# Side-chain swaps in a minibinder against a Rhizobium DUF6894 protein

The target is a DUF6894 domain-containing protein from Rhizobium.

Target sequence: MLYYFNLCSDDWIDIDQQGVDLPTLEDARREADRAAREMVAELVLENRRIDGLRFEIADQDGNRLETVRFRDVIRFE

Starting binder sequence: SRRIVIYIPVPFDPRRAEALAAEVRAMVAATPLGRYISSVGVAYGEDEDFVTFRYYVVGDSDEELRAVKREFKRRVRELARAQ

Here is the predicted structure of the unmutated complex.
């Protein structure tokens, strides 16, 4: 089904108008995690904050299915 | 083929974000990237000093996806610096 990856900050939200066709919510979570890690890497290289950033995964009806916080995609151990 | 979503933060004045986005969309339409990239969006906050582009890339291999991603990022950063 189509999963939509809305990028949210404390101050703004980017609504995904297109979506990605994926088999399961688990696949959508993995895709959001991958996209978040890539964006975090760019932000770190630019010495920018990541707190407050998250993906809100939604279905085609706009129901929020999952939240993937950028601070949670980083391993510190 | 696969379609993946990509987000790129770019140092830039958020007050001019929509103008840059229009130039990025025009660049995609005018170059070979237009065959691979769809739905270029921009997100920004007024108290930030960067803007974030969201786009989708369609490609037949990991190598092709990486090449398109690298070229798009390079061109967007060029456009941002030229402003």
């Amino acid at each position: 089904m189509l999963y939509y990856f809305n990028l949210c900050s404390d101050d703004w939200i980017d609504i995904d108008q297109q979506g990605v066709d994926l088999p399961t919510l688990e696949d959508a979570r993995r895709e959001a995690d991958r996209a978040a890690r890539e964006m975090v890497a760019e932000l770190v290289l630019e010495n920018r904050r990541i707190d407050g950033l998250r993906f809100e995964i939604a279905d085609q009806d706009g129901n929020r299915l999952e939240t993937v916080r950028f601070r949670d995609v980083i391993r510190f151990e | 083929s696969r379609r993946i979503v990509i987000y790129i933060p770019v140092p830039f004045d958020p007050r001019r974000a929509e103008a840059l986005a229009a130039e990025v969309r025009a660049m995609v339409a005018a170059t070979p990237l237009g065959r691979y990239i769809s739905s270029v969006g921009v997100a920004y906050g007024e108290d930030e000093d960067f803007v974030t582009f969201r786009y989708y890339v369609v490609g037949d291999s990991d190598e092709e996806l990486r090449a398109v991603k690298r070229e798009f990022k390079r061109r967007v950063r060029e456009l941002a610096r030229a402003q």

All structures, and the effect of every swap, come from computational prediction rather than measurement.

## Round 1: S39N

With S39N, the design is expected to be a stronger binder than the starting sequence. Ser39, in a binder loop, hydrogen-bonds to target Gln18. Asparagine keeps that bond and also rests against the glutamine, so its larger polar side chain may simply fit more closely. The swap is carried forward.

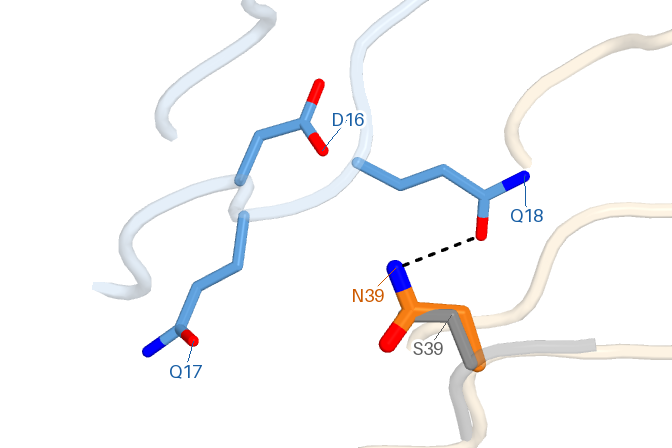
S39N beside target Asp16, Gln17 and Gln18, with the old side chain in gray, the new one in orange and target residues in blue. Only one of the repeated predictions is pictured each time, with dashes for its possible hydrogen bonds; the text follows the consensus of the predictions, so the two can differ.

## Round 2: I6R

Adding I6R gives a predicted stronger binder than the running best. Ile6, on the binder's first strand, only grazes target Glu38, whereas arginine lies against Ala35 and Glu38 of the target helix and forms a salt bridge with the latter. A long, positive side chain appears to suit this acidic surface. Binder Arg2 also gains a salt bridge to target Glu31, while binder Arg77 loses one to target Glu46. The swap is kept.

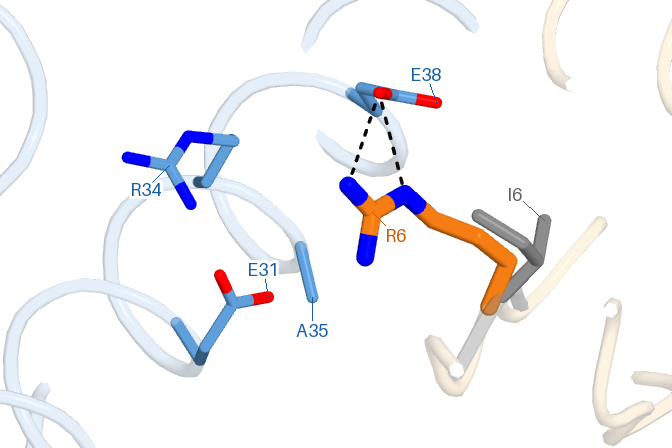
I6R with target Glu31, Arg34, Ala35 and Glu38.

## Round 3: R54Y

R54Y is expected to make a far weaker binder and is not kept. Arg54, on the binder's third strand, lies against target Asp14 and pairs with its charge. Tyrosine cannot form that salt bridge, a plausible cause, but the variant has no reliably predicted binding arrangement from which to read new contacts.

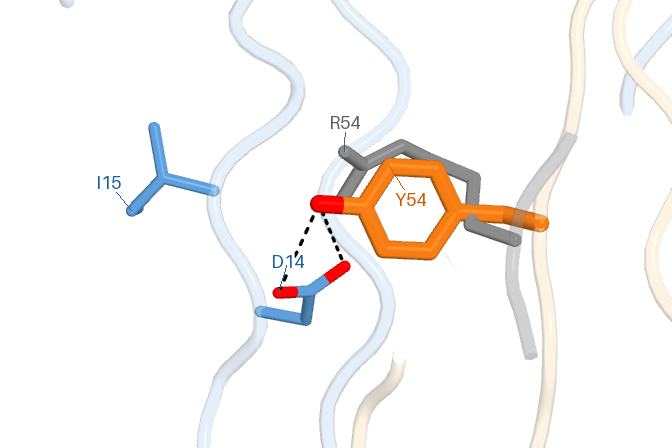
R54Y with target Asp14 and Ile15.

## Round 4: R3T

A much stronger binder is predicted for R3T, which joins S39N and I6R in the running best. By this stage Arg3, on the binder's first strand, only brushes target Gln18, Gly19 and Val20, and threonine likewise makes little contact. Elsewhere, binder Tyr56 settles against target Asp16, and binder Asn39 loses its hydrogen bond to target Gln18. Threonine's preference for strands may help, but the contacts do not explain so large a gain.

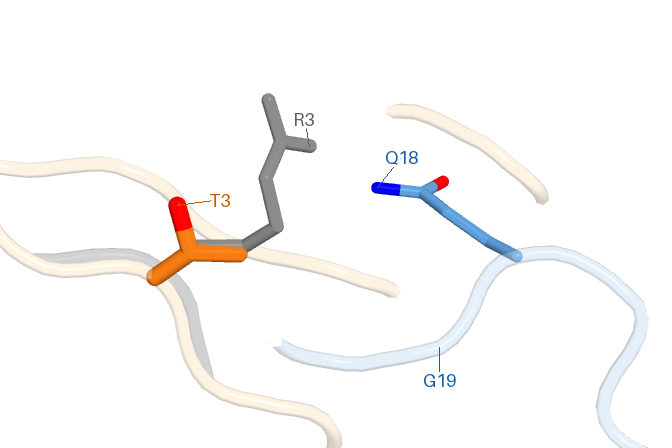
R3T with target Gln18 and Gly19.

## Round 5: G45P

The G45P variant is expected to bind far more weakly and is set aside. Gly45, in a binder loop, skims target Trp12, while proline has no consistent partner. Nearby binder Ala43 also loses its contact with that tryptophan. Replacing the most flexible residue with the most constrained may reshape the loop.

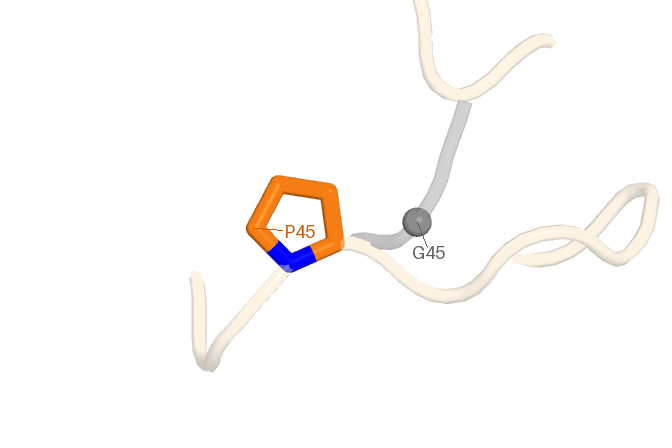
G45P, with the old binder laid onto the new pose and no target residue near enough to draw.

## Round 6: E48M

E48M yields a predicted binder far weaker than the running best, which stands. Glu48, in a binder loop, hydrogen-bonds to target Trp12 despite lying near the like charge of target Asp11. Methionine removes that repulsion and touches the tryptophan, but gives up the bond. Binder Tyr7 also loses its hydrogen bond to target Asp14. These polar links seem to be worth more than the nonpolar contact.

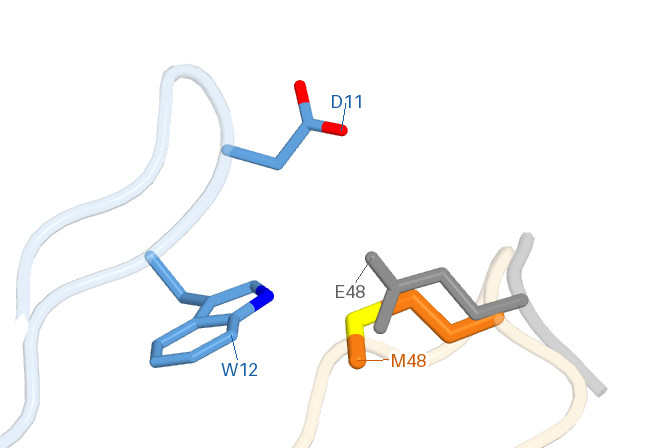
E48M with target Asp11 and Trp12.

## Round 7: F50E

Much weaker binding is expected with F50E, so the swap is dropped. Phe50, on the binder's third strand, leans on target Arg48. Glutamate retains this contact and adds a salt bridge, but packing is lost elsewhere, at target Trp12, Asp14 and Gln18. The position may need a nonpolar side chain more than a complementary charge.

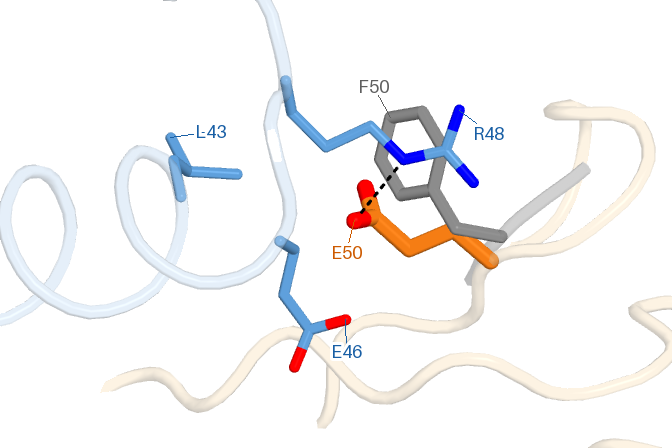
F50E with target Leu43, Glu46 and Arg48.

## Round 8: Y7D

Y7D is predicted to give a weaker binder and is not carried forward. Tyr7, on the binder's first strand, sits among target Leu7, Met39 and Phe55, and hydrogen-bonds to target Asp14 and the backbone of target Phe5. Aspartate keeps only the leucine and methionine contacts and puts a negative charge near Asp14. It is probably too small and too polar for this mostly hydrophobic pocket.

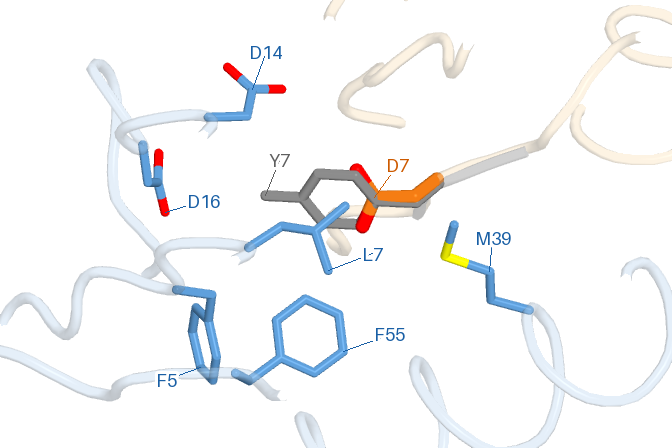
Y7D with target Phe5, Leu7, Asp14, Asp16, Met39 and Phe55.

## Round 9: I4S

With I4S the expected result is a weaker binder, and the running best is unchanged. Ile4, on the binder's first strand, has only marginal contact with target Glu31. Serine hydrogen-bonds to that glutamate, while binder Arg54 loses a bond to the backbone of target Ile15. Serine favors strands less than isoleucine does, which may outweigh its new bond.

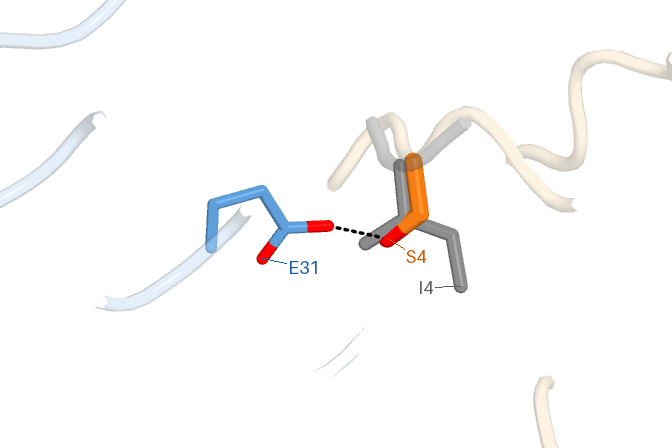
I4S with target Glu31.

## Round 10: A43P

A far weaker binder is predicted from A43P, which is discarded. Ala43, on the binder's second strand, fits against target Trp12 and Asp14. Proline keeps only the aspartate contact, and binder Tyr7 loses its own contacts with that aspartate. Lacking a backbone amide hydrogen, proline may distort the strand and shift its neighbors.

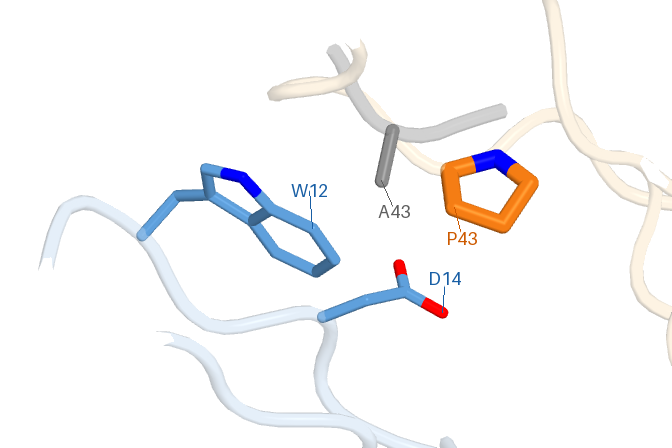
A43P with target Trp12 and Asp14.

## Round 11: Y7W

The Y7W variant is expected to be a stronger binder and becomes the running best. Tryptophan preserves the tyrosine's packing with target Leu7 and Phe55 and its hydrogen bond to target Asp14. It gives up the bond to the target Phe5 backbone and the packing with target Met39 and Asp14, but now presses against target Phe5 and Ala35. The larger ring seems to fill the pocket between the target's strands and helix better, while still offering a hydrogen-bond donor.

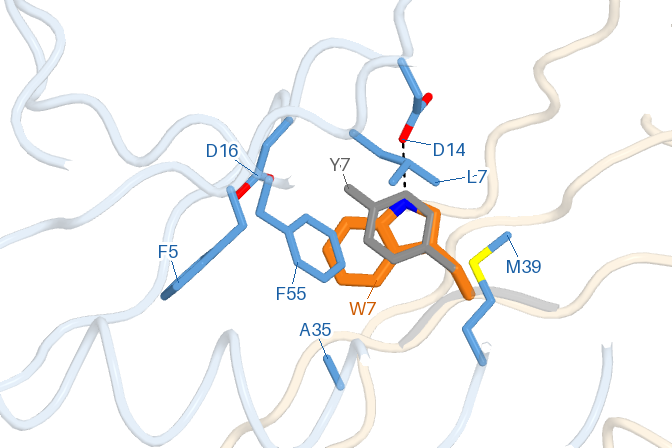
Y7W with target Phe5, Leu7, Asp14, Asp16, Ala35, Met39 and Phe55.

## Round 12: T3I

T3I leaves predicted binding about the same, so the binder retains Thr3. Threonine lightly touches target Gln18 and Val20, and isoleucine just reaches the valine. Both branch at the beta carbon, suggesting that suitability for a strand matters more here than polarity.

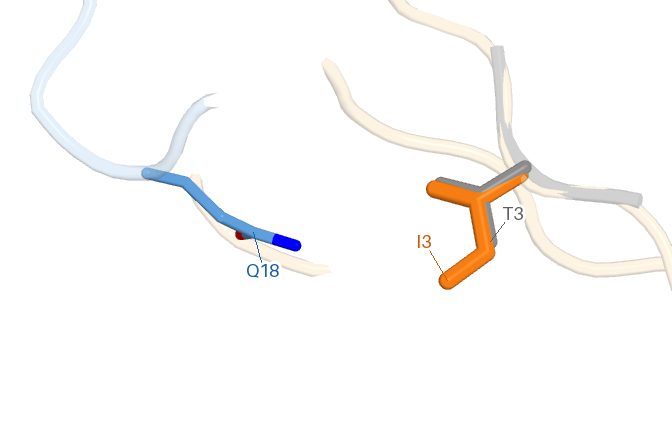
T3I with target Gln18.

## Round 13: F50I

The F50I variant is expected to bind about as well as the running best, which keeps Phe50. Isoleucine rests on target Arg48 as phenylalanine does, so an aromatic ring appears unnecessary. Binder Glu48 loses its hydrogen bond to target Trp12 at no evident net cost, which suggests that this bond alone does not account for the E48M result.

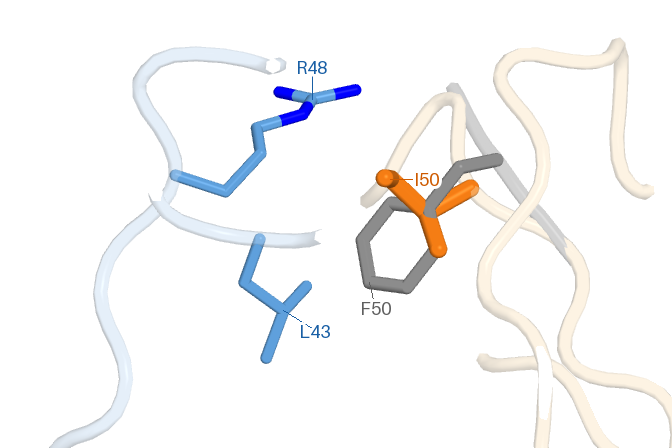
F50I with target Leu43 and Arg48.

## Round 14: F50W

For F50W the prediction is a weaker binder, and the swap is left out. Tryptophan maintains the contact with target Arg48 and extends to target Glu46. However, binder Pro11 loses its contact with that glutamate, and binder Thr52 parts from target Trp12. The extra bulk may displace neighboring contacts.

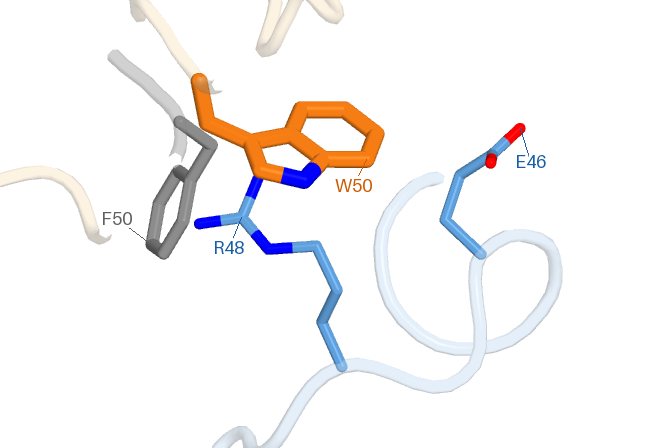
F50W with target Glu46 and Arg48.

## Round 15: R6E

R6E is expected to produce a much weaker binder, so Arg6 stays. Reversing the charge removes the packing against target Ala35 and Glu38 and turns the salt bridge with Glu38 into a meeting of like charges. The new glutamate pairs with target Arg34, apparently too little compensation, and binder Lys69 now also lies near that positive residue.

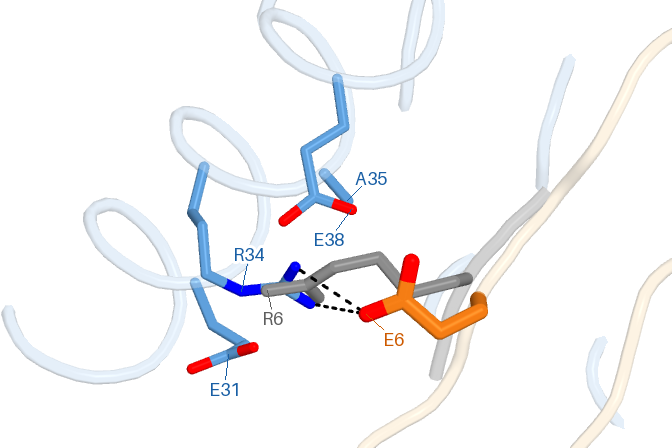
R6E with target Glu31, Arg34, Ala35 and Glu38.

## Round 16: Y44E

Predicted binding is far weaker with Y44E, which is not adopted. Tyr44, in a binder loop, scarcely reaches target Trp12. Glutamate instead contacts target Ile13 and Asp14, with a backbone hydrogen bond to the latter, while binder Ala43 and Glu48 both lose hold of target Trp12. The loop seems to shift, trading its fit around the tryptophan for less useful contacts.

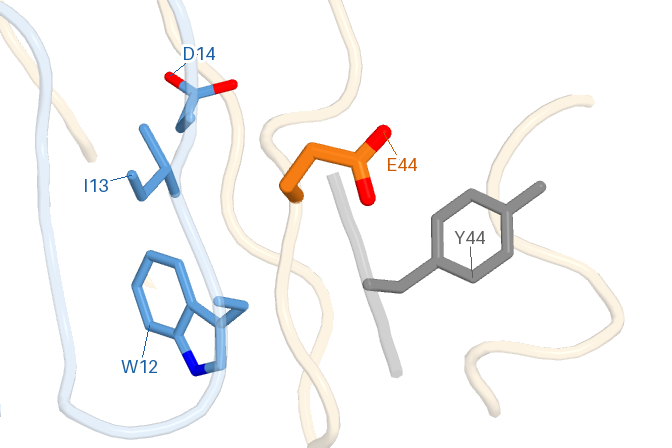
Y44E with target Trp12, Ile13 and Asp14, the old binder laid onto the new pose.

## The design with R3T, I6R, Y7W and S39N

The best design of the series carries these four swaps and is expected to be a far stronger binder than the start, with a confidently predicted interface.

Final binder sequence: SRTIVRWIPVPFDPRRAEALAAEVRAMVAATPLGRYISNVGVAYGEDEDFVTFRYYVVGDSDEELRAVKREFKRRVRELARAQ

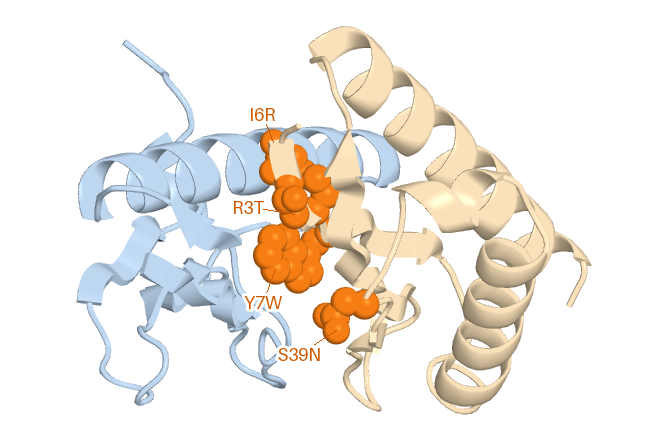
The whole final complex, with the target in pale blue, the binder in pale orange and side chains that differ from the start as orange spheres.

## What this target wants from a binder

The predictions favor a large aromatic residue with a hydrogen-bond donor at binder position 7, facing target Phe5, Leu7, Ala35, Phe55 and Asp14. They also favor positive charge opposite the target's acids: binder Arg6 pairs with target Glu38, and binder Arg54 with target Asp14. Binder Lys69, Lys73 and Arg77 extend this pattern to target Glu38 and Glu42, and binder Tyr56 lies along target Asp16 to Val20, though none of these four is varied.

Elsewhere on the binder, the predictions prefer threonine or isoleucine at position 3, asparagine at 39 against target Gln18, and phenylalanine or isoleucine at 50 against target Arg48. They favor retaining binder Ile4, along with binder Ala43, Tyr44, Gly45 and Glu48 around target Trp12.

They disfavor proline at binder position 43 or 45, acidic residues at 6, 7, 44 or 50, methionine at 48, tryptophan at 50 and tyrosine at 54. In these predictions, a new hydrogen bond or salt bridge often fails to pay for the contacts lost around it.